# Reading a minibinder interface on a TNase-like protein

The surface this binder covers belongs to a TNase-like domain-containing protein from Alphaproteobacteria. It runs from methionine-bearing strands, across a hydrophobic patch around a tryptophan, to a long helix near the C-terminus.

Target sequence: MKRLLAIASMILLPSLAMAEMTGNPMVMNGDTMQFGEQQVSLYGVHAPMITQTCGETDDVWSCGWDAALHLEDVIAGREVVCTDLTDIGEVGDEGMHYVGRCTAEGDDLSAAMVEAGFAIPDEEMGEAYVASAIAAEEEGIGLWSGPFVDPVTYAQNGGCSCSARKKSMMENAELLEEMRAEEEATETN

Starting minibinder, 94 residues: MAKRKLFNEFAEVPNKVALKFLLEISKEEPWAYNFEEQFVKAADPEEKADVLMFFVRMSLQANPEILEELAEHFIESGQEEAAKALLEYVKEEQ

The two are predicted to dock like this:
Amino acid sequence: MKRLLAIASMILLPSLAMAEMTGNPMVMNGDTMQFGEQQVSLYGVHAPMITQTCGETDDVWSCGWDAALHLEDVIAGREVVCTDLTDIGEVGDEGMHYVGRCTAEGDDLSAAMVEAGFAIPDEEMGEAYVASAIAAEEEGIGLWSGPFVDPVTYAQNGGCSCSARKKSMMENAELLEEMRAEEEATETN
Amino acid sequence: MAKRKLFNEFAEVPNKVALKFLLEISKEEPWAYNFEEQFVKAADPEEKADVLMFFVRMSLQANPEILEELAEHFIESGQEEAAKALLEYVKEEQ
Repeated sequence: MKRLLAIASMILLPSLAMAEMTGNPMVMNGDTMQFGEQQVSLYGVHAPMITQTCGETDDVWSCGWDAALHLEDVIAGREVVCTDLTDIGEVGDEGMHYVGRCTAEGDDLSAAMVEAGFAIPDEEMGEAYVASAIAAEEEGIGLWSGPFVDPVTYAQNGGCSCSARKKSMMENAELLEEMRAEEEATETN
Repeated sequence: MAKRKLFNEFAEVPNKVALKFLLEISKEEPWAYNFEEQFVKAADPEEKADVLMFFVRMSLQANPEILEELAEHFIESGQEEAAKALLEYVKEEQ
């Protein structure tokens, strides 16, 4: 029980409309952070999921993992402030997932990730980051050091259009739903 | 060396065993919800193992006792080699 109390109590719950979120979040991947029960994704950009790999088939590297580590390095233990929060869903039983504009001591985290080549501008919301992405591509850094699947495409398809991969993802999702249904039935309410 | 051994054992763990733990622990540790979502999206055993390796990293940062619970879960689920590899890895990371 001690471990639950120490972790869960550090975030003030904001009102739905205008919450500012401040703290020392846990980095979940290169564009998503956890503030207690709440989750915030970086505005205007997409980083590779943890599972994503990049590079040539004979020279593969863990770009999803490295993007997450880079976001941690950019934050450097500083307090993160996220504003202009837009609610995009629920996380677990009690949390919300937001998209927000996040800074560490004024440093724009979305910009930092694109400038290092670890995130790609969103097609609709990423206009401000396009020049930085072009510069990173020209320099050949991060994701741009070799071939890679677009992070949004990877997240939707698991990195390929093959039916086997889609089938595996659907089977895992069905398994999770069955397990949650069994748990609810066991609790009898 | 211990890291590679743990990765290989994680790739052999049945999906139902891993998902059951992630589902249960996310009730107590809100950040763990990210890992059940990522595990569901993993396409093959190596991607699943990567998700679990990152989960271990985050557990060491947030609450190492979770990893003792995971090892117990593995033993109870017949995944004794994964439990052994996990405890060896955690010991080396101390």

All structures and binding effects here come from assessing computer-modelled interfaces, not from measurement. Each design edits the binder that is then the running best and is compared with it.

## Y33A/A62N/E65L

Problem: Binder Tyr33 touches target Val91 and Gly92, Ala62 touches target Met26, and Glu65 has no steady partner. If I introduce Y33A/A62N/E65L, does predicted binding go down?

Solution: Yes, it drops sharply, and the starting design stays. No reliable complex emerges. Losing the aromatic ring may matter, but the edits cannot be separated.

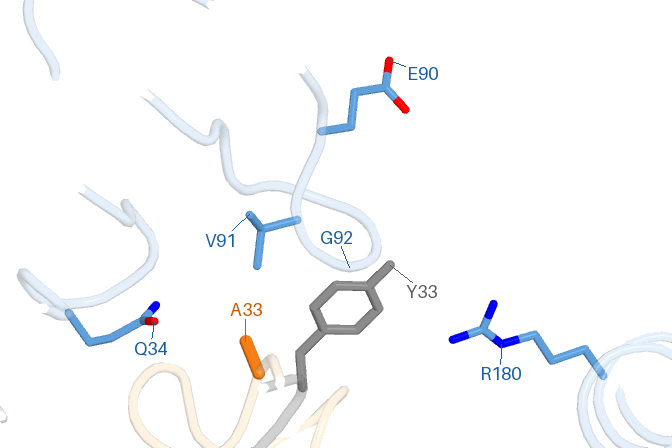
Y33A overlaid on the earlier pose near target Val91 and Gly92, with the old side chain gray, the new one orange and target residues blue. The close-ups each come from a single predicted structure, whose polar contacts are dashed; the discussion ignores those that don't recur across predictions.

## E28V/A62M

Problem: Binder Glu28 makes no lasting contact, while Ala62 meets target Met26. Is E28V/A62M expected to keep, gain or lose binding?

Solution: It is likely to lose a great deal and is set aside. Its placement is uncertain. Methionine may crowd a space sized for alanine, though the valine could also be responsible.

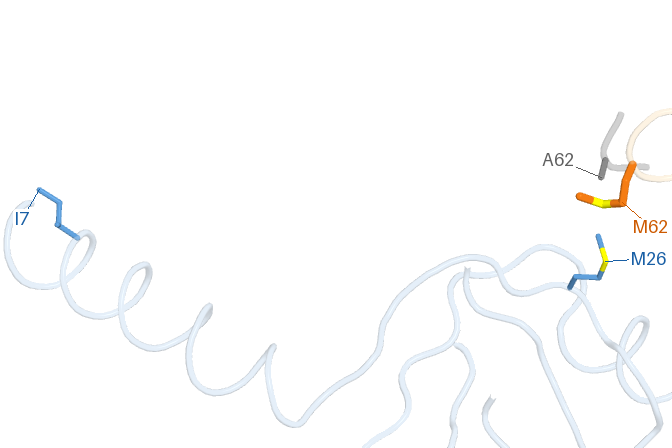
A62M beside target Ile7 and Met26.

## E29F/N34I/V40S

Problem: Binder loop residue Glu29 has no steady partner. In helix 3, Asn34 touches target Met28 and hydrogen-bonds to Gln34 and Gln39, while Val40 rests against target Asn172, Ala173 and Leu176. Can I order E29F/N34I/V40S without worrying about losing binding?

Solution: No, predicted binding falls steeply, so the edits are dropped. The binder finds no dependable position, perhaps because it gives up polar and hydrophobic contacts together.

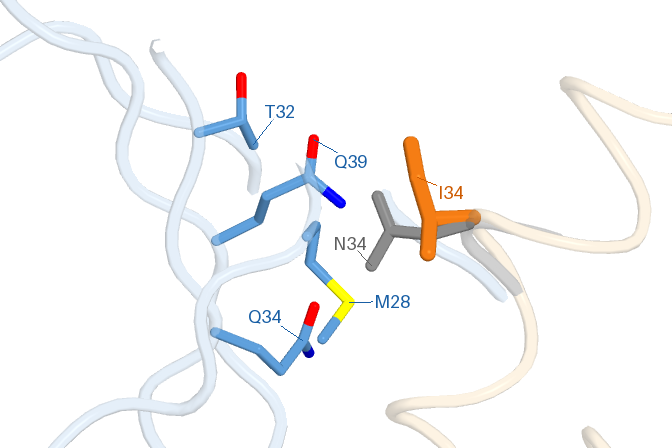
N34I overlaid on the earlier pose near target Met28, Gln34 and Gln39.

## E29D/P30V

Problem: Binder Pro30 starts helix 3 against target Gly36 and Glu37, while binder Glu29 lacks a regular contact. Does E29D/P30V leave binding intact?

Solution: No, it is predicted to impair binding severely and is discarded. With no trustworthy complex to inspect, one guess is that proline's rigidity helps set the start of the helix.

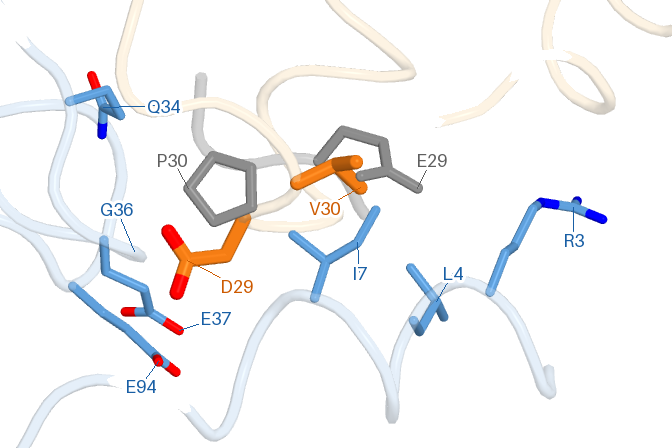
E29D/P30V overlaid on the earlier pose near target Gly36 and Glu37.

## L23A/A42K/E47I

Problem: Binder Leu23 touches target Met179 and Arg180, and Ala42 has a backbone hydrogen bond to target Asn172. Binder Glu47 touches target Thr51, hydrogen-bonds to Tyr154 and forms a salt bridge with Arg165. Consider L23A/A42K/E47I. Does it raise, lower or preserve binding?

Solution: It greatly lowers predicted binding and is not kept. No clear arrangement appears. Alanine has less reach than leucine, and isoleucine cannot replace glutamate's polar bonds, but any of the edits could contribute.

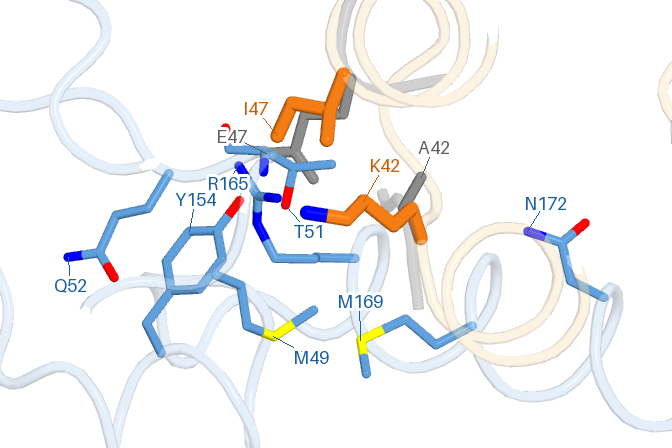
A42K/E47I overlaid on the earlier pose near target Tyr154, Arg165 and Asn172.

## N34F/R57H

Problem: Binder Asn34 meets target Met28, Gln34 and Gln39. Binder Arg57, in helix 4, lies against target Trp65 and pairs with Glu72. Does N34F/R57H leave binding unchanged?

Solution: Yes, predicted binding is about the same, and the starting design remains the running best. Binder Phe34 touches target Met28, Asn29 and Thr32, while His57 retains target Trp65. The added packing may offset the lost hydrogen bonds and salt bridge.

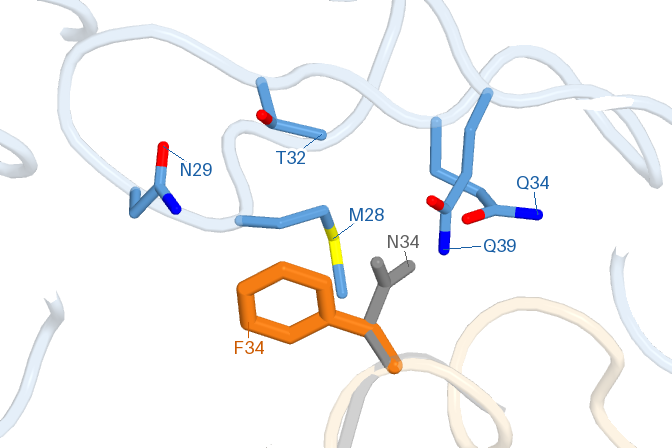
N34F beside target Met28, Asn29 and Thr32.

## E65R

Problem: Binder Glu65, in helix 5, has no consistent target contact. If I introduce E65R, does predicted binding go down?

Solution: Yes, it plunges, and the edit is rejected. The binder cannot be placed reliably, and the contacts do not explain why. Reversing the charge might disturb its fold or its longer-range attraction to the target.

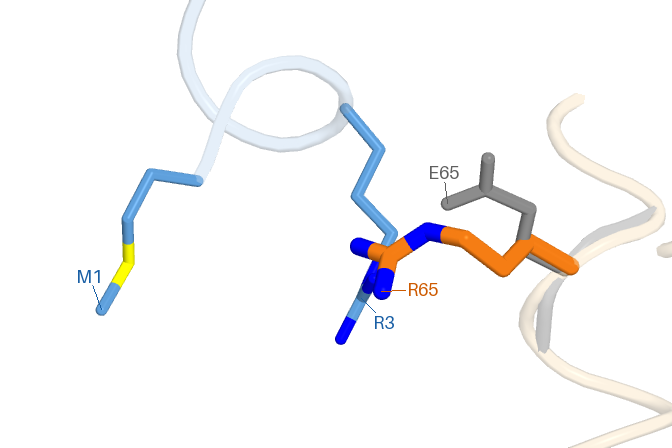
E65R overlaid on the earlier pose near target Met1 and Arg3.

## L23Y/E46R

Problem: Binder Leu23, in helix 2, leans on target Met179 and Arg180. Binder Glu46, in helix 4, has no steady partner. Is L23Y/E46R expected to keep, gain or lose binding?

Solution: It is expected to gain binding and becomes the running best. Binder Tyr23 keeps leucine's contacts, adds target Leu176 and hydrogen-bonds to Glu183. Binder Arg46 bonds to the backbone of target Thr51. Tyrosine seems suited to a hydrophobic stretch with an acidic edge, although neither edit can be credited alone.

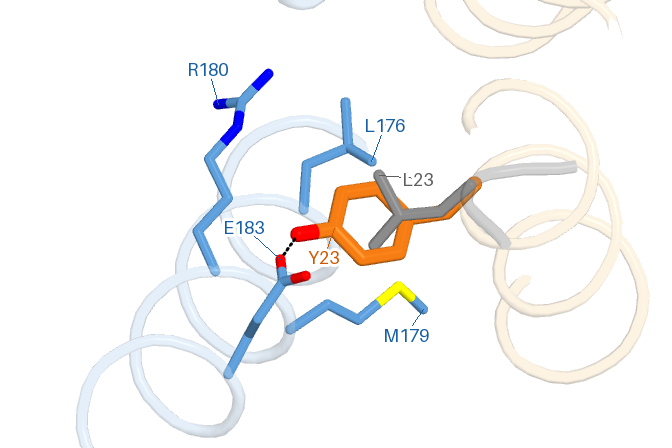
L23Y beside target Leu176, Met179, Arg180 and Glu183.

## N34H

Problem: In the running best, binder Asn34 touches only target Met28. Can I order N34H without worrying about losing binding?

Solution: Yes, binding is predicted to improve, and the edit is carried forward. His34 keeps the contact with target Met28 and hydrogen-bonds to its backbone. A compact polar ring plausibly suits this strand by offering both packing and hydrogen bonding.

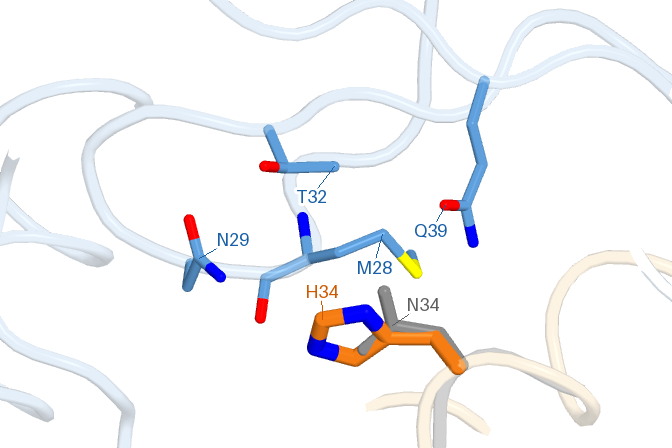
N34H beside target Met28, Asn29 and Thr32.

## L19S/H34L

Problem: Binder Leu19, in helix 2, lies along target Asn172, Leu175, Leu176 and Met179. Binder His34 touches target Met28 and bonds to its backbone. Does L19S/H34L leave binding intact?

Solution: No, modelled binding suffers badly, and neither edit is kept. No convincing complex forms. Serine probably leaves the target helix poorly covered, and leucine cannot make histidine's hydrogen bond.

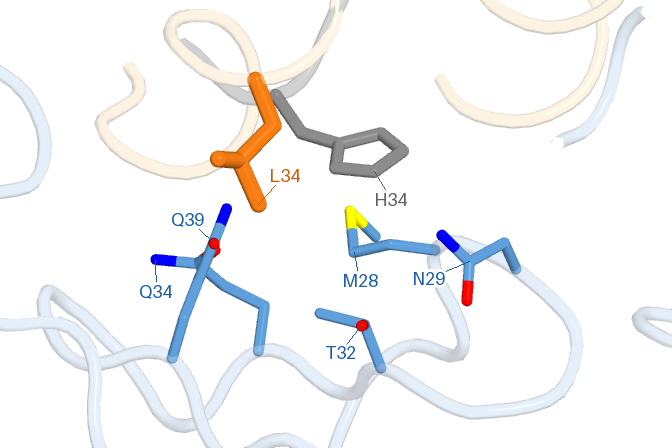
H34L overlaid on the earlier pose near target Met28 and Asn29.

## P30N/A42T/F54Y

Problem: Binder Pro30 now touches target Glu37, and Ala42 has a backbone hydrogen bond to target Ser168. Binder Phe54, in helix 4, sits against target Ile50, Trp65 and Ala68. Consider P30N/A42T/F54Y. Does it raise, lower or preserve binding?

Solution: It greatly raises predicted binding and becomes the running best. Binder Tyr54 keeps the ring's contacts, adds target Met28 and hydrogen-bonds to the Val27 backbone. Binder Asn30 bonds to the backbones of target Glu37 and Val91, while Thr42 keeps alanine's bond. The new links to the target backbone may explain the gain, even though binder His34 loses its own. No single edit is isolated.

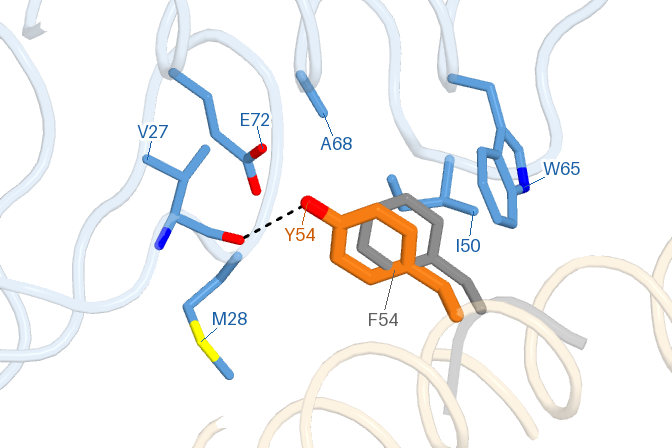
F54Y among target Val27, Met28, Ile50, Trp65 and Ala68.

## Y33K/V40Y/Y54Q

Problem: Binder Tyr33 touches target Gly92, and Val40 meets target Asn172, Ala173 and Leu176. Binder Tyr54 spans target Val27 and the Trp65 patch. Does Y33K/V40Y/Y54Q leave binding unchanged?

Solution: No, computed binding goes far down, so the running best stands. The docking is uncertain. Flexible polar chains may replace the rings poorly, and tyrosine may be too bulky for valine's place.

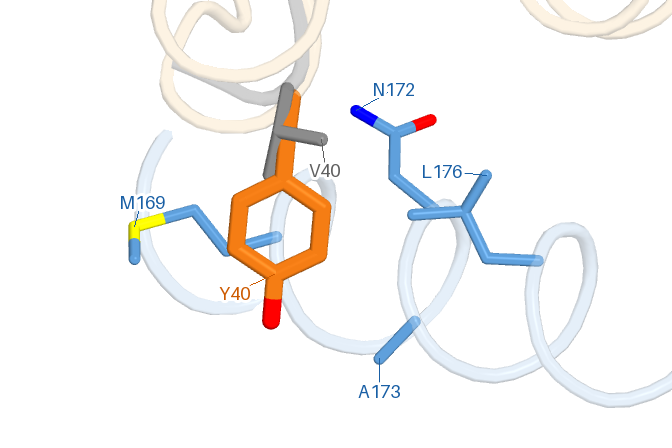
V40Y beside target Met169, Asn172, Ala173 and Leu176.

## K16M/K41F/Y54L

Problem: Binder Lys16 touches target Leu175, Lys41 has a backbone hydrogen bond to target Arg165, and Tyr54 covers the target's Trp65 patch. If I introduce K16M/K41F/Y54L, does predicted binding go down?

Solution: Yes, it drops heavily, and the edits are left behind. No well-defined complex results. Leucine lacks tyrosine's ring and hydroxyl, which may matter, as may removing the lysines' charges.

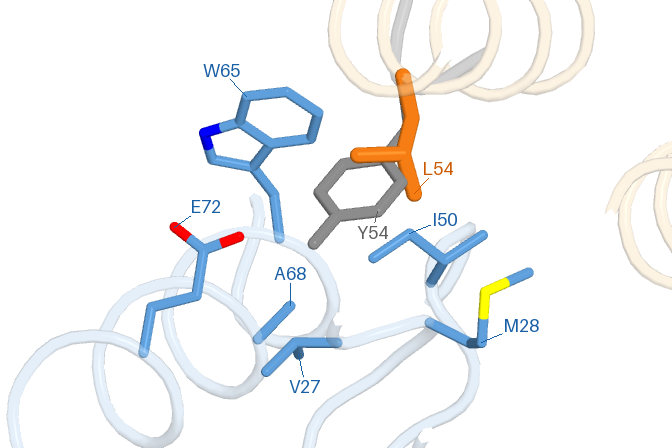
Y54L among target Val27, Ile50, Trp65 and Ala68.

## F35Y

Problem: Binder Phe35, in helix 3, rests against target Met28. Is F35Y expected to keep, gain or lose binding?

Solution: A large loss is expected, and the edit is not adopted. Tyr35 keeps the contact and hydrogen-bonds to the backbone of target Met28. However, binder Asn30 loses its bond to target Val91, Glu47 its bond to target Tyr154, and Tyr54 its contact with target Met28. Accommodating the hydroxyl may shift the wider interface.

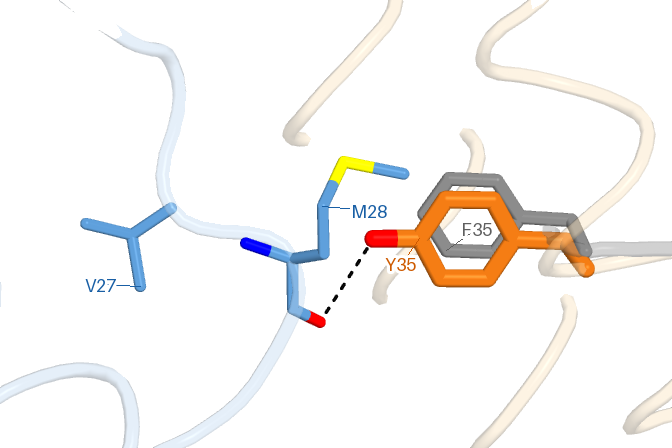
F35Y beside target Val27 and Met28.

## D50N

Problem: Binder Asp50, in helix 4, only grazes target Ile50, Thr51 and Trp65. Can I order D50N without worrying about losing binding?

Solution: No, predicted binding drops markedly, so aspartate stays. Asn50 brushes the same residues, binder His34 regains its bond to target Met28, and binder Lys41 touches target Met49. These contacts do not explain the loss, but the negative charge may matter indirectly.

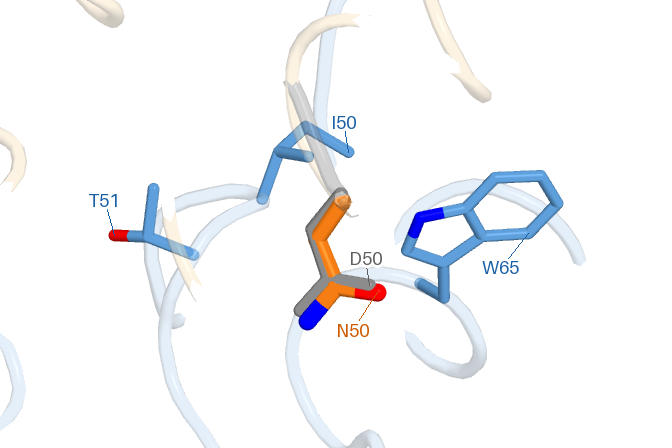
D50N beside target Ile50, Thr51 and Trp65.

## What this target wants

The best design overall carries L23Y/P30N/N34H/A42T/E46R/F54Y. Its interface is modelled with confidence, and its predicted binding is far better than the starting design's.

Final sequence: MAKRKLFNEFAEVPNKVALKFLYEISKEENWAYHFEEQFVKTADPREKADVLMYFVRMSLQANPEILEELAEHFIESGQEEAAKALLEYVKEEQ

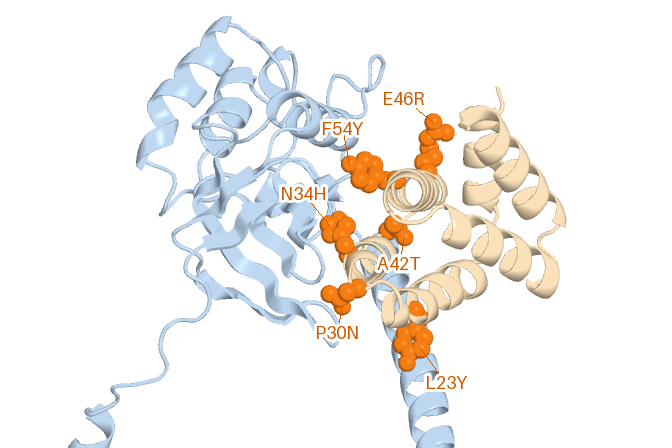
The final complex, with the target pale blue, the binder pale orange and side chains that differ from the start as orange spheres.

Along the target's long helix, the predictions favor hydrophobic binder residues, Leu19 and Val40, with Tyr23 reaching target Glu183. Binder Glu47 supplies an acid for target Tyr154 and Arg165. At the strands and Trp65 patch, they favor binder Tyr54 and Asn30, which bond to the target backbone. Much of this evidence comes from combined edits.

Around target Met28, the favored design gathers the rings of binder Trp31, His34 and Phe35. Single edits support histidine over asparagine at 34, phenylalanine over tyrosine at 35, and keeping binder Asp50 and Glu65 despite their scant contact.

More tentatively, the predictions argue against shrinking binder positions 19 or 23, enlarging Ala62, replacing Val40, or removing the rings at 33 and 54. They also disfavor a new hydrogen bond that comes at the expense of contacts across the interface.